Scientist: A protein must trade water for hydrogen bonds and nonpolar contact to hold a site that mixes strand edges, loops and charges. That is the problem for this 64-residue minibinder against halocyanin, a copper protein from Halobacteria.

The target is: MGNNYFDPIGLHVDPGTTVRFEIAAGAHSATAYENRIPSDASAFDSGVISSGAFKHTFEEPGTYDYYCIPHRSVGMVGRTVVGNPGGPVEESPIPDGDVPESDAIVEQGAIAYGSSTGGDGNSDGGMMGVPGWGLARG

The binder starts as: QLEEWEKLVKAFDEDPEANADKVVLRYAELMKKTKDKGKRDKIEKGLQYVGIRSMPGPLRAYPQ

Computed backbone of the complex, before any changes:
Amino acid sequence: MGNNYFDPIGLHVDPGTTVRFEIAAGAHSATAYENRIPSDASAFDSGVISSGAFKHTFEEPGTYDYYCIPHRSVGMVGRTVVGNPGGPVEESPIPDGDVPESDAIVEQGAIAYGSSTGGDGNSDGGMMGVPGWGLARG
Amino acid sequence: QLEEWEKLVKAFDEDPEANADKVVLRYAELMKKTKDKGKRDKIEKGLQYVGIRSMPGPLRAYPQ
């Protein structure tokens, strides 16, 4: 009936920021890809929760990719950039879905799920080439 | 335990609509208690199977 997603799907924060991952509906996790976070960063895993929230404080600068354990197979992935982009994540696309490019996240501060398709029809230079990322133009 | 995990999967298969939310919550509980990587991998696959049939919605991220 609805979708399972992180919102915002892309988030930019300063080093030292605590981010609260809060259940709006359903059961989810915020689980770092262990090899898609800055080399010195601590991996995080909220476990699957169905109410309340999980907090993580992002200390190390760089780009962090994460997924939801129950909904990994349907593309529920997200990205947080801490300070400036960097780390292993920049070398390859996220495997289980699509997220905005790190420089777009920094530039915009936060990219809402379904709002970052651009809407301008950029065909091959886009940071998000997958049809399901955000809403189609119409 | 693994035995409880298998019971939860079976209950979901018998009546997904009645059990989806309960099964997801029980999987979450089992995952917290399970340290063995092999068992955790099996539980994770079960969560993925059940998760596409549970209540949809977002996980919202708020910087503090």

Colleague: Structures and binding outcomes here are all computed, not measured. Each candidate is compared with the reference, the best design so far.

Scientist: What happens to binding when the binder carries A61I?

Colleague: It probably deteriorates. A61, in the binder's strand, makes a backbone hydrogen bond with target D7 and lies against target F21. The candidate has no reliable pose; isoleucine may be too bulky there.

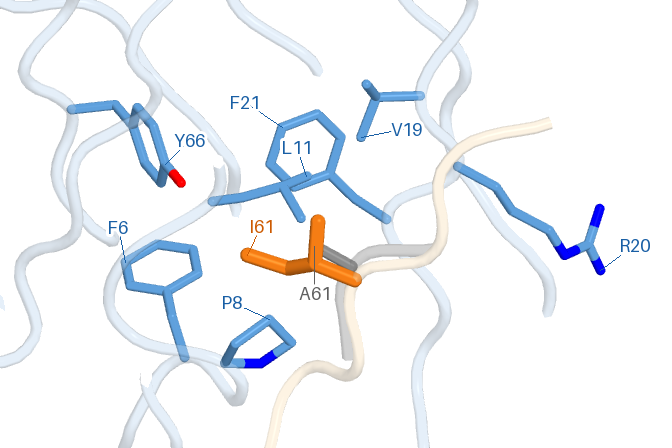
A61I near target F6 and F21, with the old side chain gray, the new one orange and target residues blue. In every panel, a dashed line is a polar contact in that particular model; a bond that most other predictions lack is treated as absent in the text.

Scientist: What's the outcome of L25A, Q48E and S54A together?

Colleague: A predicted reduction. In the binder's helices, L25 rests on target S50, while Q48 and S54 only graze the target's 69–73 loop. The placement becomes uncertain, and no single mutation can be blamed.

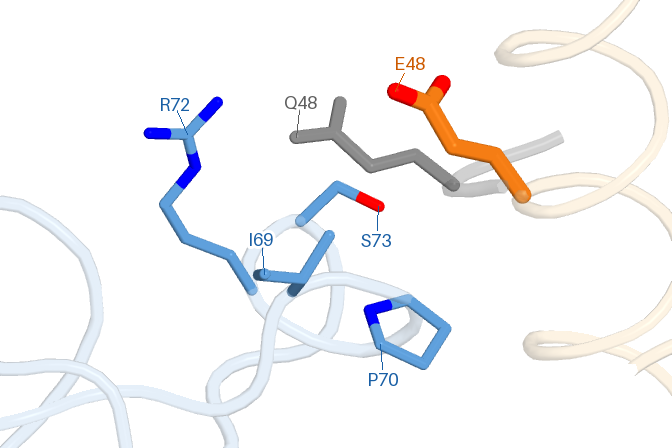
Q48E beside target I69, P70, R72 and S73.

Scientist: Rate V24E as positive, negative or null for affinity.

Colleague: Negative, most likely. V24, on the binder's second helix, touches target A27. No dependable pose emerges, perhaps because a charge suits that nonpolar contact poorly.

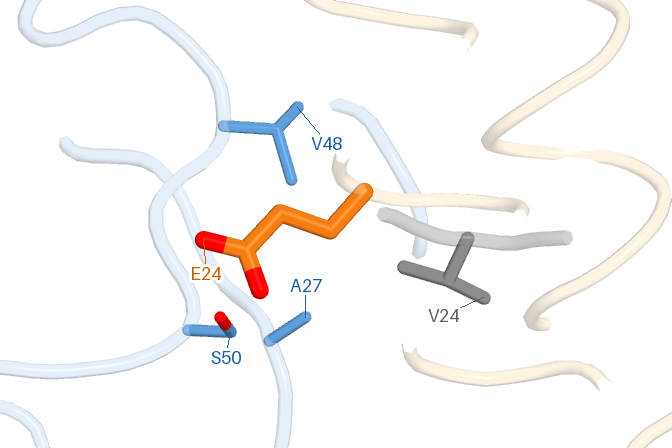
V24E laid onto the earlier pose, near target A27, V48 and S50.

Scientist: Does L47D make this a better binder?

Colleague: No, a far worse one in the prediction. L47, on the third helix, covers target I69 and P70. The candidate has no convincing pose, plausibly because aspartate is costly to strip of water against those hydrocarbon side chains.

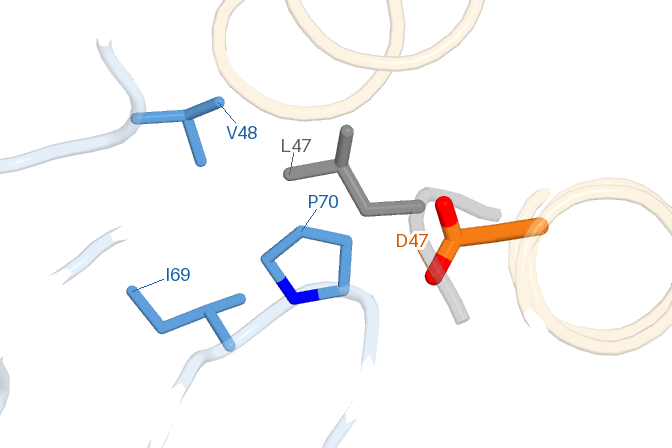
L47D beside target V48, I69 and P70.

Scientist: What happens with D21E, S54Y and M55L?

Colleague: Binding probably improves greatly. D21 has no steady contact, but the longer E21 hydrogen-bonds to target S50. Y54 hydrogen-bonds to target S123. In the binder's loop, L55 keeps methionine's contact with target G26 and adds backbone bonds to target A27 and H71. Binder W5, F12 and Y27 also reach the target's C-terminal region. The credit can't be divided, and all three mutations enter the reference.

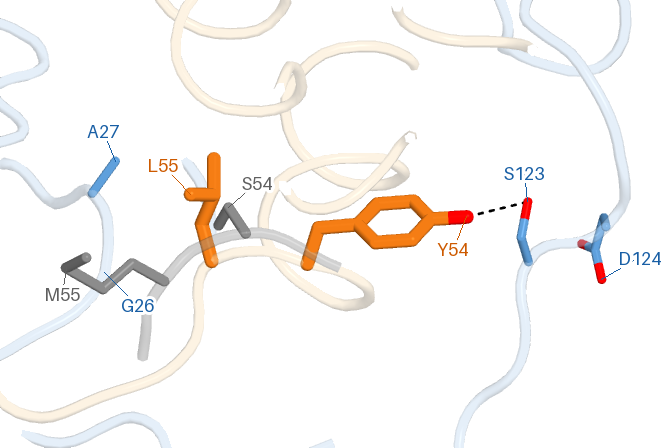
M55L and S54Y near target G26, A27 and S123, with the old binder laid onto the new pose.

Scientist: What's the outcome of V9S, L55I and L59I?

Colleague: A large predicted reduction. S9 still touches target M127, but I55 loses the backbone pairing with target A27, and I59 exchanges target H28 for M76. Isoleucine branches nearer the backbone than leucine and may fit less well, though the serine could also matter.

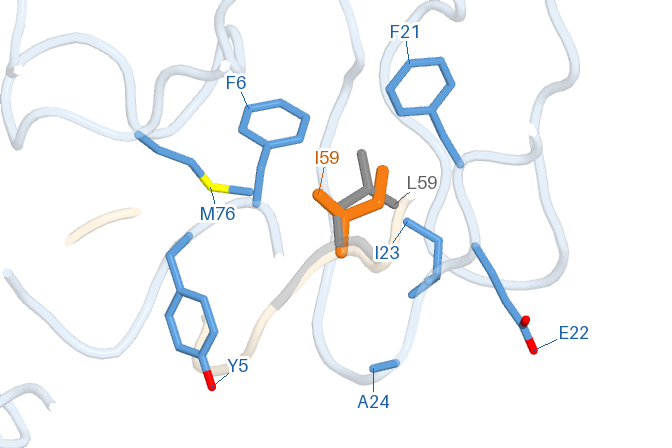
L59I among target F6, F21, I23 and M76.

Scientist: How would you rate P63I?

Colleague: Positive for affinity, most likely. Near the strand's end, I63 keeps proline's contacts with target L11 and V13 and adds target T17. Isoleucine favors strands and plausibly covers this largely nonpolar patch better. It joins the reference.

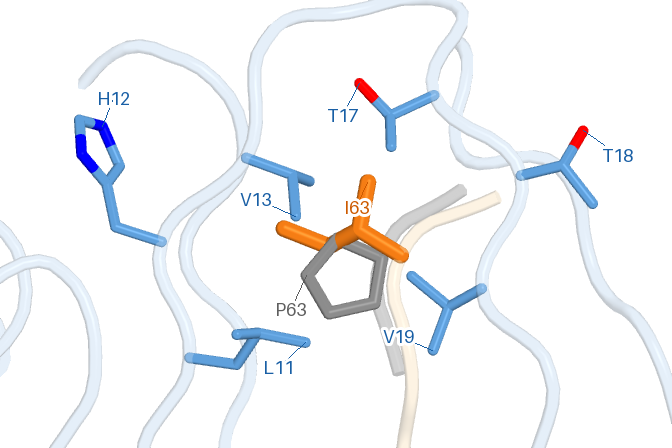
P63I beside target L11, V13 and T17.

Scientist: Do F12Y, K42I and P56V make a better binder?

Colleague: No, the predicted binding is much weaker. Position 12 loses target M127, and position 42 loses target L135. V56 keeps its backbone bond with target G26, but binder E21 lets go of target S50. These scattered losses can't be assigned to one mutation.

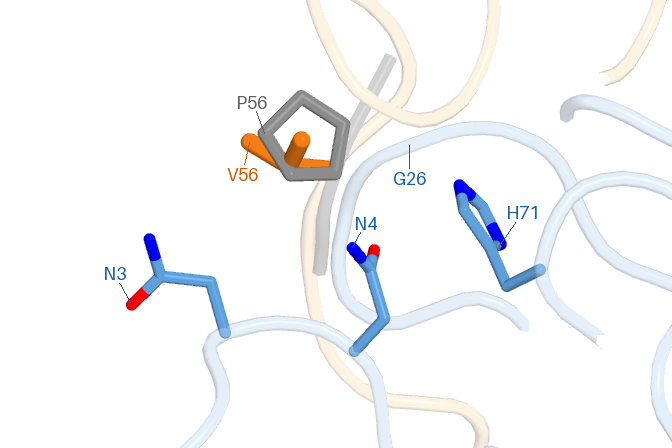
P56V near target N4 and G26.

Scientist: What happens to binding with P58N?

Colleague: It probably deteriorates sharply. P58 nestles against target Y5 and A24 and pairs with the A24 backbone. Asparagine gives no trustworthy pose, suggesting that the ring's rigidity or nonpolar surface matters.

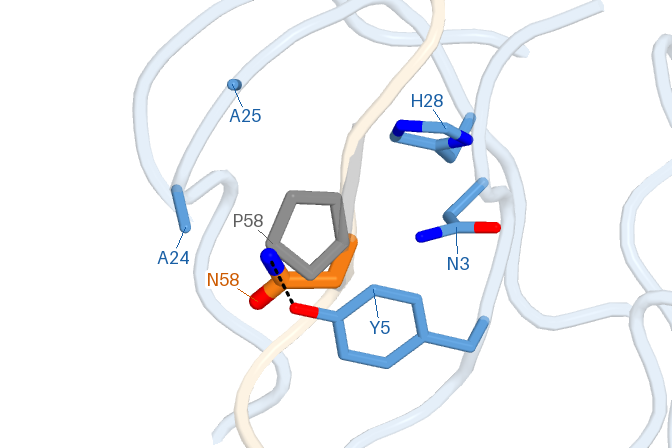
P58N beside target Y5 and A24.

Scientist: What's the outcome of Y49F?

Colleague: No meaningful predicted shift, so Y49 stays. This third-helix position loses its hydrogen bond to target S123, while the ring still meets target V130 and P131. The hydroxyl seems dispensable.

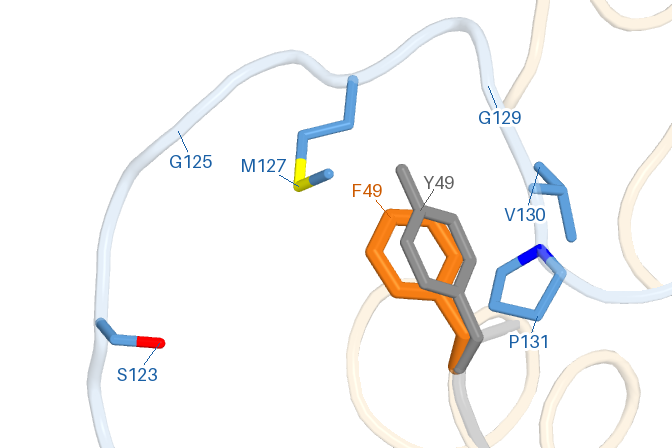
Y49F near target S123, V130 and P131.

Scientist: Rate W5Y, G46Y and P56Y together.

Colleague: Null for affinity, most likely, so none is kept. Y5 gives up tryptophan's contacts with target M127, W133, A136 and R137, and Y46 finds no steady partner. Y56 trades a backbone bond with target G26 for contact with target M1 and G2. Gains and losses may cancel.

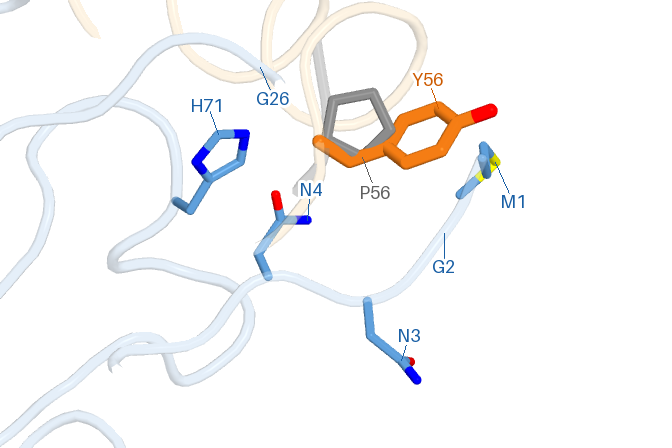
P56Y near target M1, G2 and G26.

Scientist: Does Q48E alone make a better binder?

Colleague: No, it's predicted to be no different, and Q48 stays. Glutamate still touches target P70 but cannot donate glutamine's hydrogen bond to the target I69 backbone. Binder E44 also loses its salt bridge with target R72. Neither bond appears essential here.

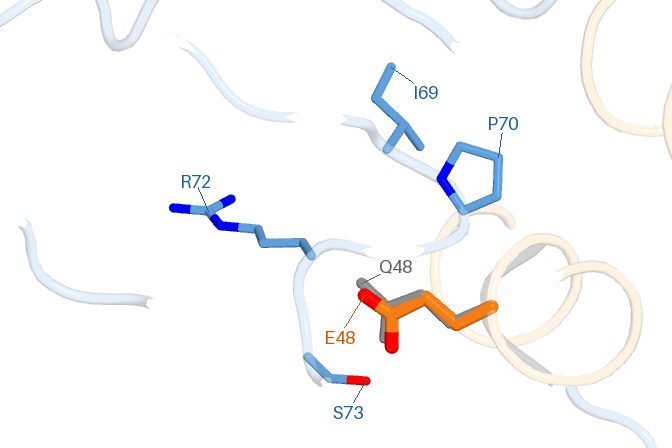
Q48E near target I69, P70 and R72.

Scientist: What happens with Y49K?

Colleague: Binding probably deteriorates a great deal. Lysine holds none of tyrosine's contacts with target S123, V130 and P131, and binder W5 and L30 lose target A136. Since phenylalanine is tolerated, the likely cause is replacing a nonpolar ring with a flexible, charged chain.

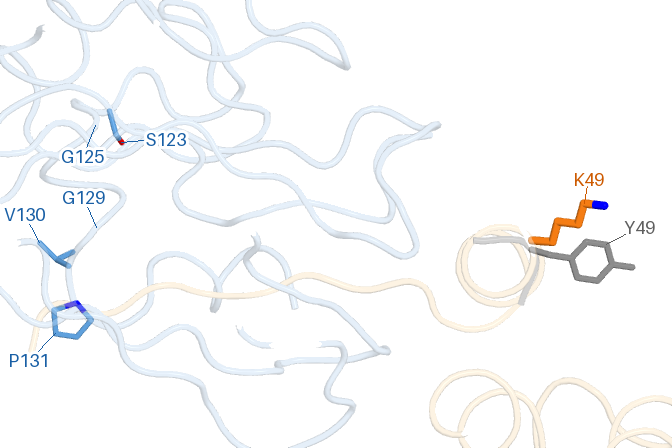
Y49K near target S123, V130 and P131.

Scientist: What's the outcome of Y27L?

Colleague: A predicted improvement, and it enters the reference. On the second helix, Y27 touches target M127, V130, G132 and A136 and hydrogen-bonds to the target P131 backbone. L27 merely brushes target M127 and V130. Binder I52 gains target H71, but the contacts don't really explain the result.

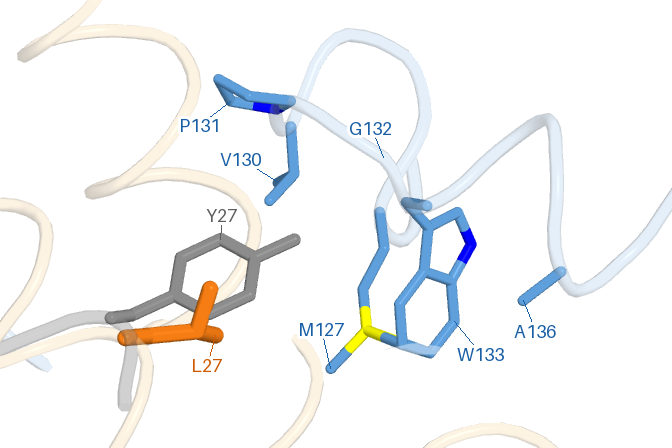
Y27L near target M127, V130, P131 and A136.

Scientist: Rate L25V, L27R and G57A.

Colleague: Strongly negative for affinity, most likely, with no reliable pose. Both leucines touch the target only lightly, whereas G57 makes backbone bonds with target N3, N4 and H28. A methyl group could crowd that spot, but the arginine or valine might be responsible instead.

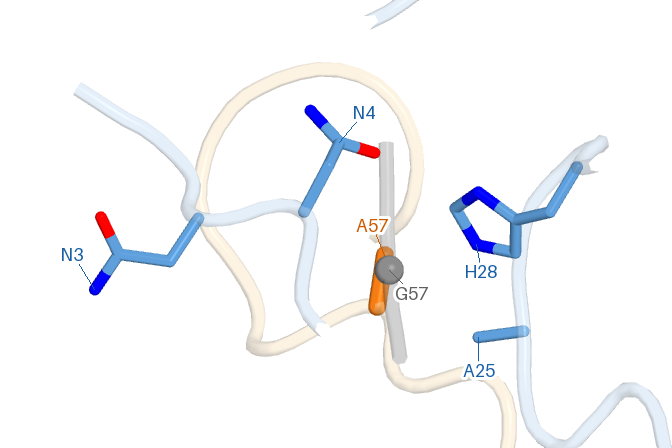
G57A among target N3, N4 and H28.

Scientist: Do D13M, Y49S and P58M make a better binder?

Colleague: No, a far worse one by prediction. M13 loses aspartate's salt bridge with target R137, S49 loses target G126, and the binder's first helix releases target W133. M58 adds contacts with target D7, A25 and H28, which apparently don't make up for those losses.

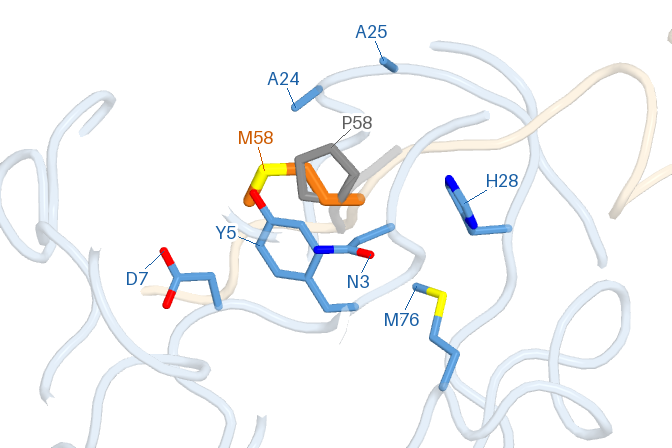
P58M near target Y5, D7, A24 and H28.

Scientist: What happens with V9K, Y49S and G51Q?

Colleague: Binding probably deteriorates severely. K9 loses valine's contacts with target W133 and R137, and S49 again has no steady partner. G51 offers a backbone bond to target H71, whereas Q51 hydrogen-bonds to target N4, H28 and A27. The pose shifts, so those new bonds may come at the expense of the overall fit.

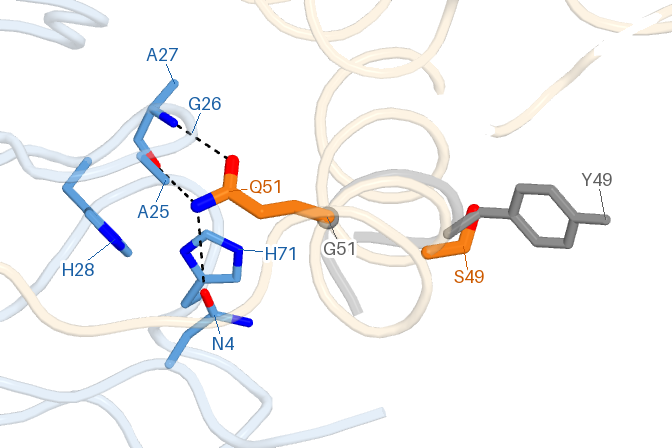
G51Q and Y49S, with the old binder laid onto the new pose and target N4, A27, H28 and H71 drawn.

Scientist: Which design comes out best?

Colleague: The one with D21E, S54Y, M55L, P63I and Y27L. Its modelled interface is confident, and its predicted binding is far better than the start's.

Its sequence is: QLEEWEKLVKAFDEDPEANAEKVVLRLAELMKKTKDKGKRDKIEKGLQYVGIRYLPGPLRAYIQ

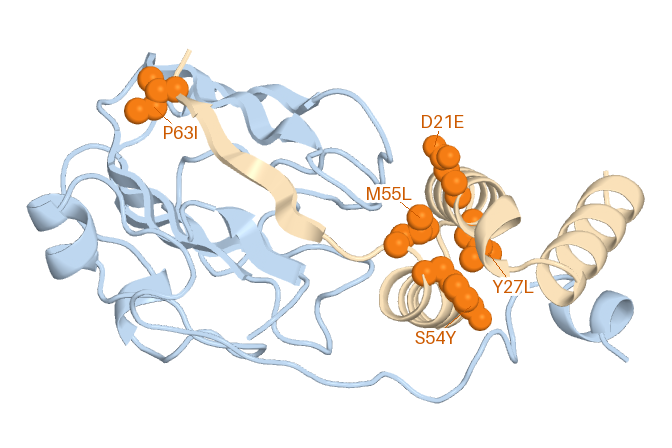
The final complex, with the target pale blue, the binder pale orange and side chains that differ from the start as orange spheres.

Scientist: What does this target want from a binder?

Colleague: The predictions favor a strand, binder residues 57 to 64, whose backbone pairs with the target's N3–D7 and T18–A24 stretches. Along it they favor proline at 58, small alanine at 61 and nonpolar isoleucine at 63. L59 lies against target F6, F21 and I23, and R60 forms a salt bridge with target D7.

On the helices, they favor nonpolar side chains at 24 and 47, an aromatic ring at 49, and leucine over tyrosine at 27. The best design also sets E21 against target S50, L55 against target G26 and A27, W5, V9 and F12 against target W133, and D13 against target R137. The evidence for those, and for glycine at 51 and 57, comes only from combined mutations.

The predictions argue against acids at 24 or 47, lysine at 49, asparagine at 58 and isoleucine's bulk at 61. Extra contacts alone don't guarantee better predicted binding.